Shaping a nanobody against phospholipid-metabolizing enzyme A-C1

The surface that the nanobody covers on phospholipid-metabolizing enzyme A-C1, a protein from scallops (Pectinidae), comprises one face of a helix, the loop that follows it, and parts of neighbouring strands and loops. All structures and binding outcomes described here are computed predictions, and none has been measured.

The target sequence, which may be one domain of the enzyme, is: MKGFFRKIKGSLECFSASSTDLSKSLSCVESIRSQRARIERSLRKRKRGDMIKMIRKGFLHYAIYIGRDKIVDLVADNGGEVSSRNLYETVGDSECAIDNYLDEQRSPYSKRRVVQRALLSIADQHIYSLGTYNCEHFATWCRYGYKCCHQPCEVAAMFGAISESSLSSS

The starting nanobody is: DVQLQESGGGLVQAGGSLRLSCAASGSITSFLAVGWWRQAPGKEREFVARILKSGDIKLADSVKGRFTISIDSAENTLALQMNRLKPEDTAVYYCFAINDRLYWGQGTQVTVSS

Folding the sequences together gives this model.
């Protein structure tokens, strides 16, 4: 429920209850518009089923774009939870890119099938072991049916440095 | 847009039964998955049960043997039969459906008194 009903960060930051906050509210709106413009420039060509890379401090976060400015990703909440979240709020201040990095090595599923796999994971929540399954594994599984993580294991520890042999058995 | 409407919630004593229904504005059998989640006060949401279009059924371990999920094609509804209810089953129950999007109902309250 946390990730499912979470308030949009930008909306909360811009909410103000006083007249002296009007100037701050206008500045917050301008900041949100600037952030959204930056994200749009980076992700303008995004299509449903694309993997979206977000450069966090010390690691890469991956999500599946499902259209209508929404993504599906695996996050650490409750030991690993798949949820649908707002694209702009999830990217936040991070640099981002469309990054379907296995397209030349693997045939991706159709965009429709990628989105369906992502959404069904919300419906069929598994208990994800963050030591064995992370956000990058989730995204590559959705798009390719193949679990892959190429970022360093320590950096992806919350996000799961996973033995390929452990994941391929399922 | 698909609309989902739950019904059948209420107050019941422990050991009792309730049957929840979820009506869909579109054909219930056309979705890739339909099912139920629940959220108790102050707790995280919890998966309860779902049916895939293939007919494959999954239930949460906490409800196996007590709950049954089914589709009534004639009534175009998803049902959750809840037997041997426990106080721990008290929650708002949400119907969901998946096609190219994820849809949720508004929820129906189930309260199990000890």
């Amino acid at each position: 429920m946390k990730g499912f009903f979470r308030k949009i960060k930008g909306s909360l930051e811009c909410f103000s209850a006083s007249s002296t906050d009007l100037s701050k509210s206008l500045s917050c709106v301008e900041s949100i518009r600037s952030q959204r413009a930056r994200i749009e420039r980076s992700l303008r060509k995004r299509k449903r089923g694309d993997m979206i890379k977000m450069i966090r401090k010390g690691f890469l976060h991956y999500a599946i774009y499902i259209g209508r400015d929404k993504i599906v990703d695996l996050v650490a909440d409750n030991g690993g939870e798949v949820s649908s979240r707002n694209l702009y709020e999830t990217v936040g201040d991070s640099e981002c890119a469309i990054d379907n990095y296995l397209d030349e090595q693997r045939s991706p599923y159709s965009k429709r099938r990628v989105v369906q796999r992502a959404l069904l994971s919300i419906a069929d929540q598994h208990i994800y072991s963050l030591g064995t399954y992370n956000c990058e594994h989730f995204a590559t599984w959705c798009r390719y049916g193949y679990k892959c993580c190429h970022q360093p294991c320590e950096v992806a520890a919350m996000f799961g440095a996973i033995s390929e042999s452990s994941l391929s058995s399922s | 847009d698909v609309q989902l409407q739950e019904s059948g919630g209420g107050l019941v004593q422990a050991g009792g039964s309730l049957r929840l229904s979820c009506a869909a504005s579109g054909s219930i059998t056309s979705f890739l998955a339909v099912g139920w989640w629940r959220q108790a006060p102050g707790k995280e949401r919890e998966f309860v049960a779902r049916i895939l279009k293939s007919g494959d059924i999954k239930l949460a371990d906490s409800v196996k043997g007590r709950f049954t999920i089914s589709i009534d094609s004639a009534e175009n509804t998803l049902a959750l039969q809840m037997n041997r209810l426990k106080p721990e089953d008290t929650a708002v129950y949400y119907c969901f459906a998946i096609n190219d999007r994820l849809y949720w109902g508004q929820g129906t309250q189930v309260t199990v008194s000890s």

Residues are numbered sequentially along each chain, not by an antibody scheme. Each candidate is a mutant of the running best, which at first is the starting nanobody, a design with no reliably predicted position on the target.

Were the binder to take on L52Y, in CDR2, the predicted result would be essentially no change in binding. Neither the leucine nor the tyrosine version settles into a dependable pose, so there are no contacts to interpret. The starting design remains the running best.

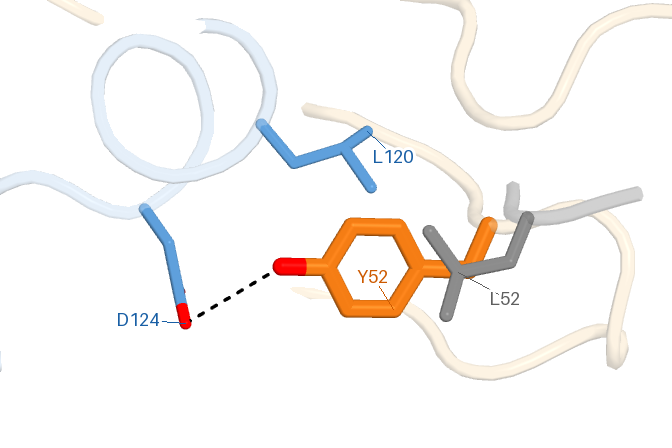
The L52Y mutation, with the old side chain in gray, the new one in orange and target residues Leu120 and Asp124 in blue. These views use one predicted model apiece and draw its polar contacts as dashes; the description keeps to bonds found in a majority of the models.

The modelled complex with the binder bearing N99S, in CDR3, is likely no tighter or looser than with the running best. The smaller serine only grazes Gln116 and Leu119 on the target helix, which seems too little to anchor the binder. The mutation is not kept.

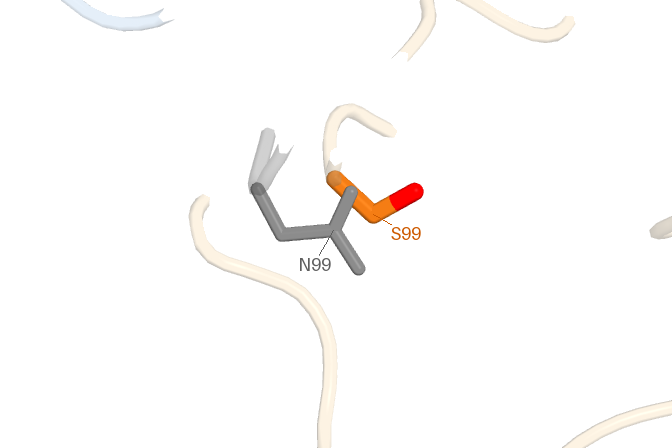
The N99S mutation, with no target residue near enough to be drawn.

With A33I, in CDR1, the binder is predicted to rank below the running best. Isoleucine adds branched bulk where there is only a methyl group, but neither version can be placed reliably, so contacts cannot explain the loss. Ala33 stays.

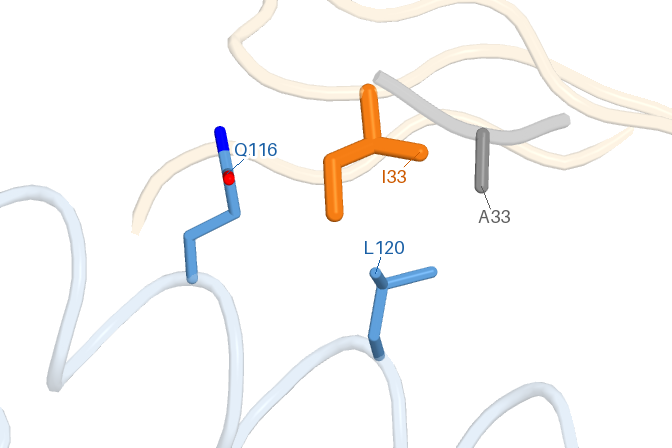
The A33I mutation, with target residues Gln116 and Leu120.

The computed effect of R101D, in CDR3, is to improve binding. The binder now has a defined pose, in which Asp101 forms salt bridges with the target's Arg68, in a loop, and Lys70, on a strand. An arginine would plausibly be repelled by this basic patch, so the gain may come from removing a positive charge, from adding a negative one, or both. This candidate becomes the running best.

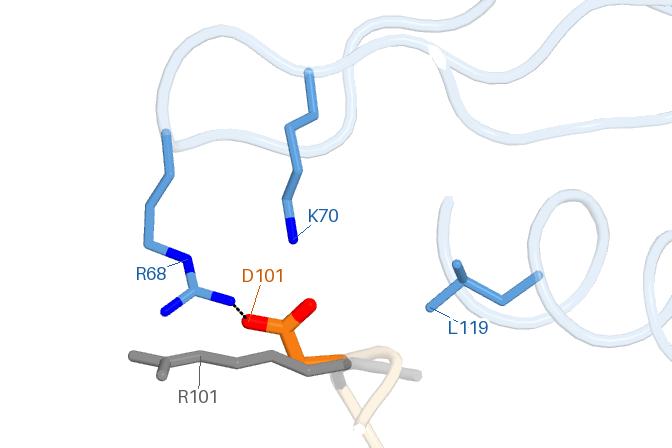
The R101D mutation, with target residues Arg68, Lys70 and Leu119.

With K58T, in CDR2, the binder appears in the prediction to hold the target less tightly. Lys58 rests against the target's Asp124 and hydrogen bonds to the backbone of Asp124 and Gln125, where the helix gives way to a loop. Threonine makes no lasting contact, probably because it is too short to reach. Lys58 is retained.

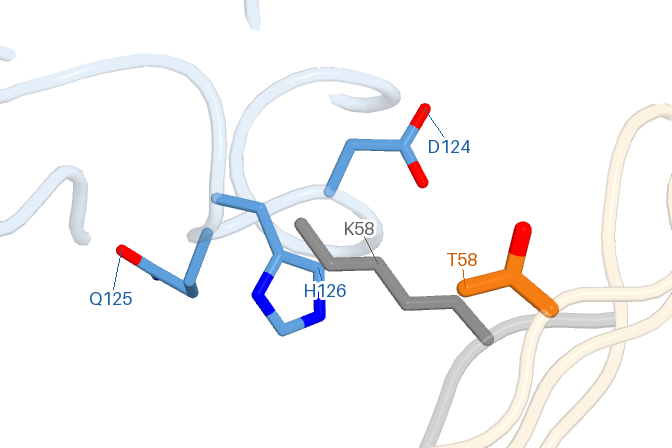
The K58T mutation, with target residues Asp124, Gln125 and His126.

Were the binder to take on L52F, the expected result would be an improvement in binding. Leu52 only brushes the target's Asp124, whereas the broad phenylalanine ring lies against it. Nearby, the binder's Lys58 exchanges its hydrogen bond to the Asp124 backbone for a salt bridge with the side chain. Both changes may help secure the end of the helix, and L52F is carried forward.

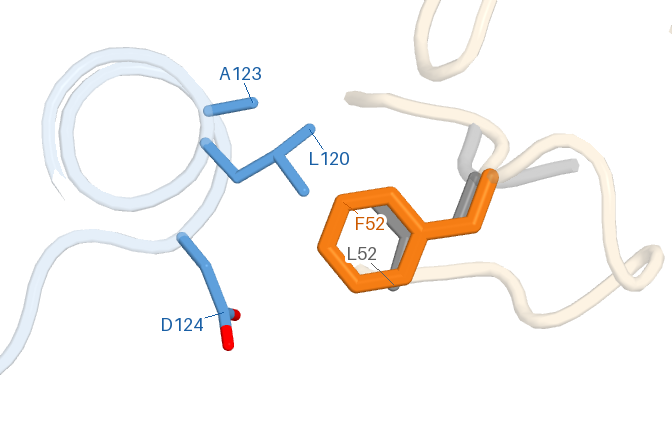
The L52F mutation, with target residues Leu120, Ala123 and Asp124.

The complex with the binder bearing D100N, in CDR3, is predicted to be looser than with the running best. Asparagine keeps the backbone hydrogen bond to the target's Arg48 and adds a hydrogen bond to Gln116, but the salt bridge with Arg112 gives way to simple packing. The binder's Glu44 also loses contact with the target's Asn78. Because aspartate and asparagine are nearly the same shape, the missing charge is the likeliest cause. Asp100 stays.

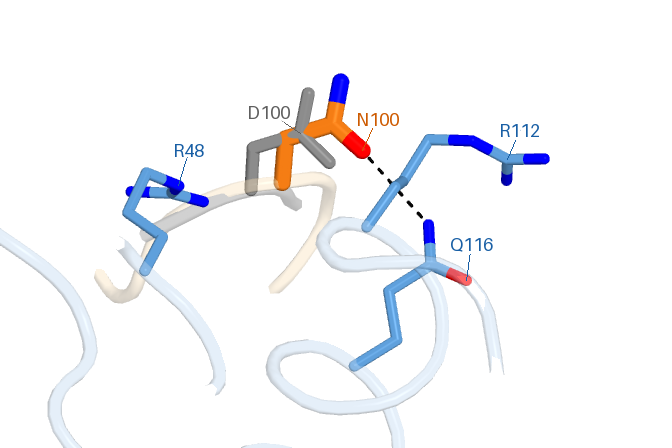
The D100N mutation, with target residues Arg48, Arg112 and Gln116.

With L102D, also in CDR3, the binder likely ranks above the running best in predicted binding. Leucine merely skims the target's Ser84, Leu119 and Ile122. Aspartate makes a salt bridge and a backbone hydrogen bond with Lys70, hydrogen bonds to Ser84 and sits against Leu119. Elsewhere, the binder's Trp104 comes to rest on the target's Ile122, while its Glu44 draws near the like-charged Glu81 of the target. The better match to the polar strand residues seems to outweigh any repulsion, and the mutation is kept.

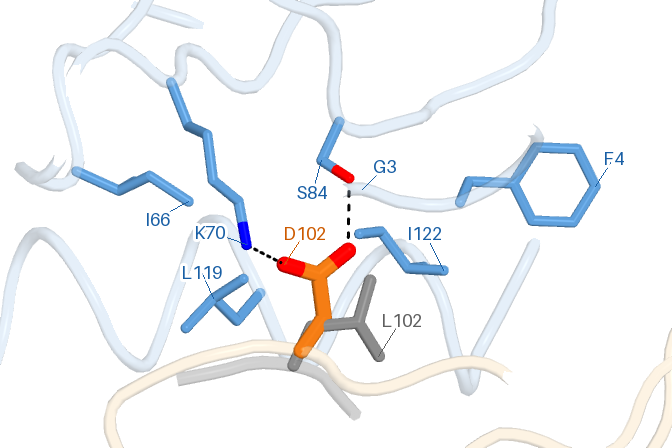
The L102D mutation, with target residues including Lys70, Ser84, Leu119 and Ile122.

What R50V, in CDR2, does to predicted binding is reduce it sharply. Arg50 lies against the target's Ala123, hydrogen bonds to its backbone and forms a salt bridge with Asp124. Valine has neither the reach nor the charged, hydrogen-donating tip, and the candidate no longer has a dependable pose. This suggests that Arg50 is an anchor, and it remains in place.

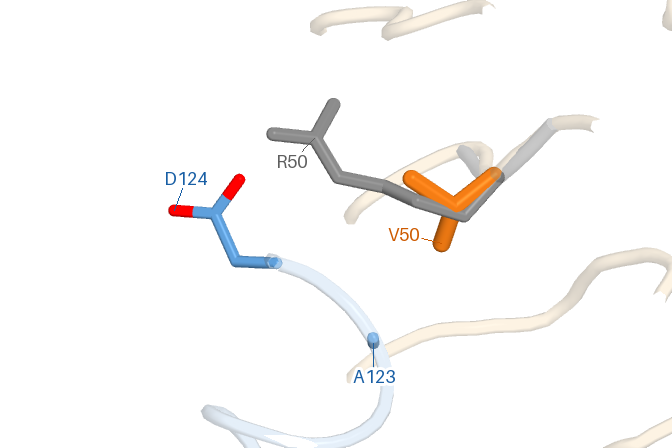
The R50V variant laid onto the earlier design's pose, with target residues Ala123 and Asp124.

With D101S, the modelled binder appears to bind about as tightly as the running best. The salt bridges to the target's Arg68 and Lys70 disappear, leaving serine in only glancing contact with those residues and Leu119. That this costs so little suggests the earlier gain owes more to removing arginine than to adding aspartate. The running best keeps Asp101.

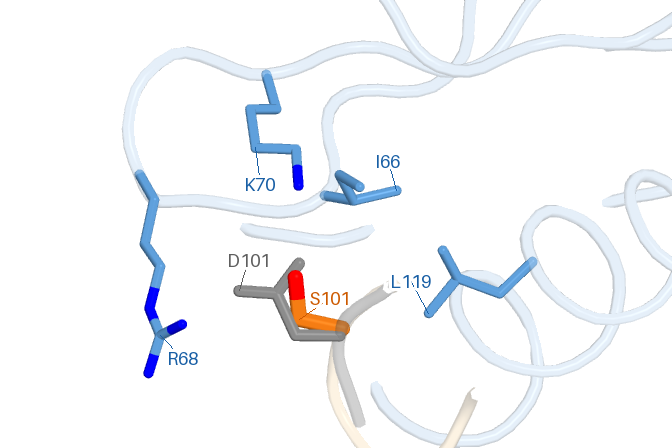
The D101S mutation, with target residues Ile66, Arg68, Lys70 and Leu119.

Were the binder to take on D101T, the computed result would be no appreciable change in binding. In place of the salt bridges, threonine leans on the target's Arg68 and hydrogen bonds to Lys70. Arg68 now pairs with the binder's Asp1 and Asp100, the latter giving up its bridge to the target's Arg112, and the binder's Glu44 is no longer close to the target's Glu81. These exchanges seem to balance out, and the mutation is not adopted.

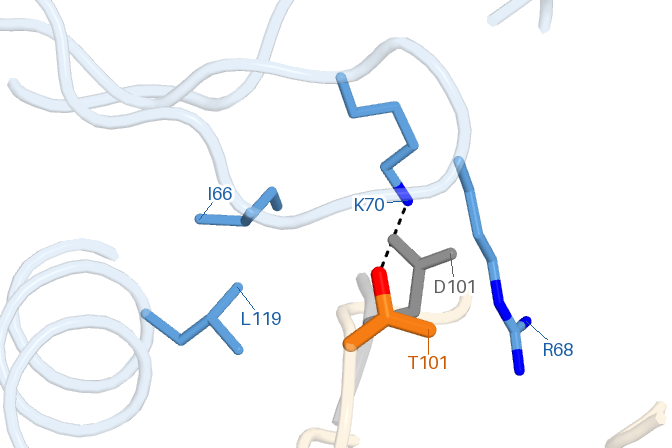
The D101T mutation, with target residues Ile66, Arg68, Lys70 and Leu119.

The complex with the binder bearing F96L, at the base of CDR3, is expected to be tighter than with the running best. Phe96 presses on the target's Ala123, whereas leucine has no persistent target contact, so the benefit is probably indirect. The binder's Trp37 and Phe52 now meet Ala123, and its Asp1 forms a salt bridge with the target's Arg68. In exchange, the binder loses the Lys58 bridge to Asp124 and the packing of Trp37 on Glu81 and Trp104 on Ile122. The smaller side chain may let its neighbours settle around the helix. This candidate becomes the running best.

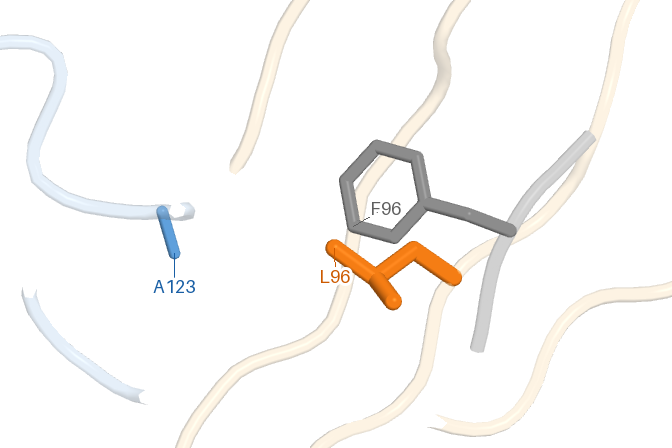
The F96L mutation, with target residue Ala123.

With L32Y, in CDR1, the binder is predicted to rank alongside the running best. Like leucine, tyrosine covers Gln116 and Leu120 on the target helix. It adds a hydrogen bond to Arg112, but the binder's Asp100 loses its hydrogen bond to Gln116, which may cancel the gain. Leu32 is retained.

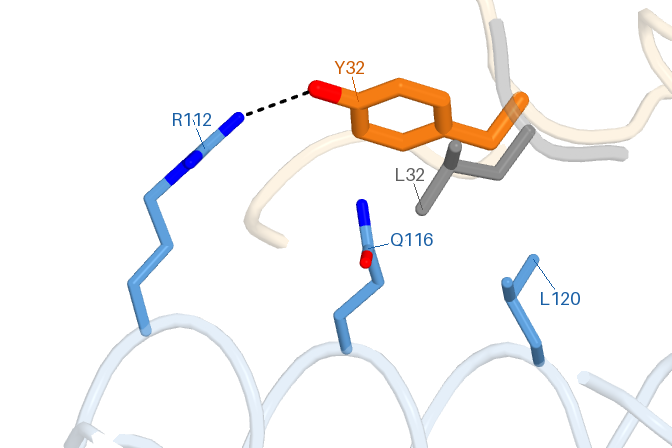
The L32Y mutation, with target residues Arg112, Gln116 and Leu120.

The modelled effect of F52S is a large reduction in binding. The phenylalanine ring spans the target's Ala123 and Asp124, while serine keeps no stable hold on the target. The binder's Lys58 also loses both its packing against the target's Gln125 and its hydrogen bond to that residue's backbone. The ring thus appears to support neighbouring contacts as well as its own, and Phe52 stays.

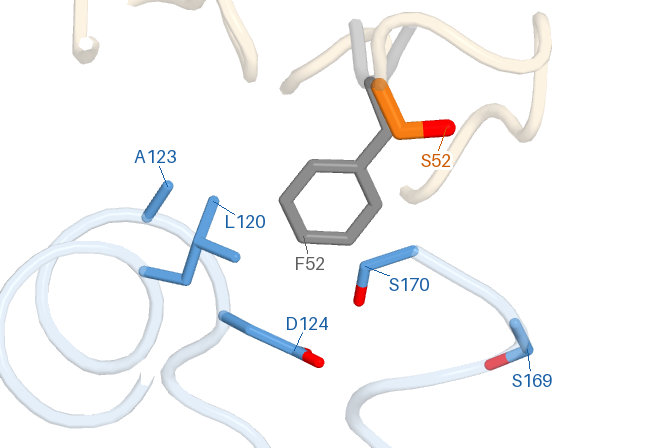
The F52S mutation, with target residues including Leu120, Ala123 and Asp124.

With L32E, the binder appears in the prediction to bind much less tightly. Glutamate scarcely reaches the target's Gln116 and Leu120, on which leucine rests, and the binder's Asp100 loses its hydrogen bond to Gln116. Since L32Y loses that bond too without evident harm, the likelier causes are the lost packing and a charge placed beside the hydrophobic Leu120. The mutation is discarded.

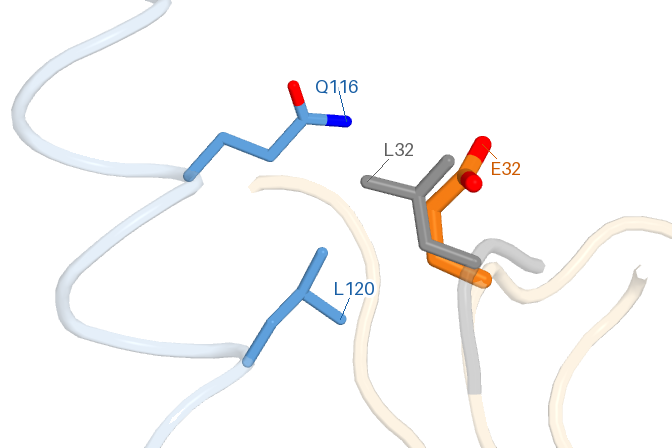
The L32E mutation, with target residues Gln116 and Leu120.

The best design overall carries L52F, F96L, R101D and L102D. It is predicted to bind far better than the starting nanobody, and its interface is modelled with confidence.

Its sequence is: DVQLQESGGGLVQAGGSLRLSCAASGSITSFLAVGWWRQAPGKEREFVARIFKSGDIKLADSVKGRFTISIDSAENTLALQMNRLKPEDTAVYYCLAINDDDYWGQGTQVTVSS

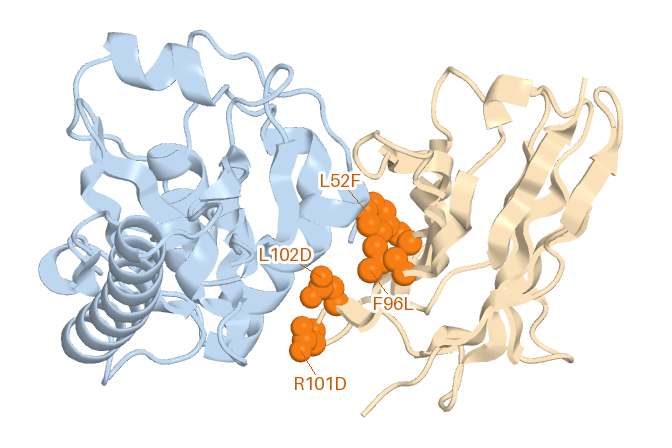
The whole final complex, with the target in pale blue, the binder in pale orange and the side chains that differ from the start as orange spheres.

Against this target, the predictions favor an acidic CDR3 facing the basic part of the site. The binder's Asp100 pairs with the target's Arg112, and its Asp102 with Lys70 and Ser84. Position 101 is more tolerant, accepting aspartate, serine or threonine. At the end of the helix, around the target's Ala123, Asp124 and Gln125, the predictions favor long, positively charged hydrogen bond donors at binder positions 50 and 58, together with a phenylalanine ring at 52.

Along the helix face, they favor a side chain with ample nonpolar surface, leucine or tyrosine, at binder position 32 over the target's Leu120, and leucine rather than phenylalanine at 96. The binder's Ile98 and framework residues Trp37 and Phe47 complete the modelled packing, although no candidate tests them. The binder changes to avoid are a positive charge at 101, loss of the charge at 100, an acid at 32, short side chains at 50, 52 or 58 and, for reasons the contacts do not reveal, isoleucine at 33.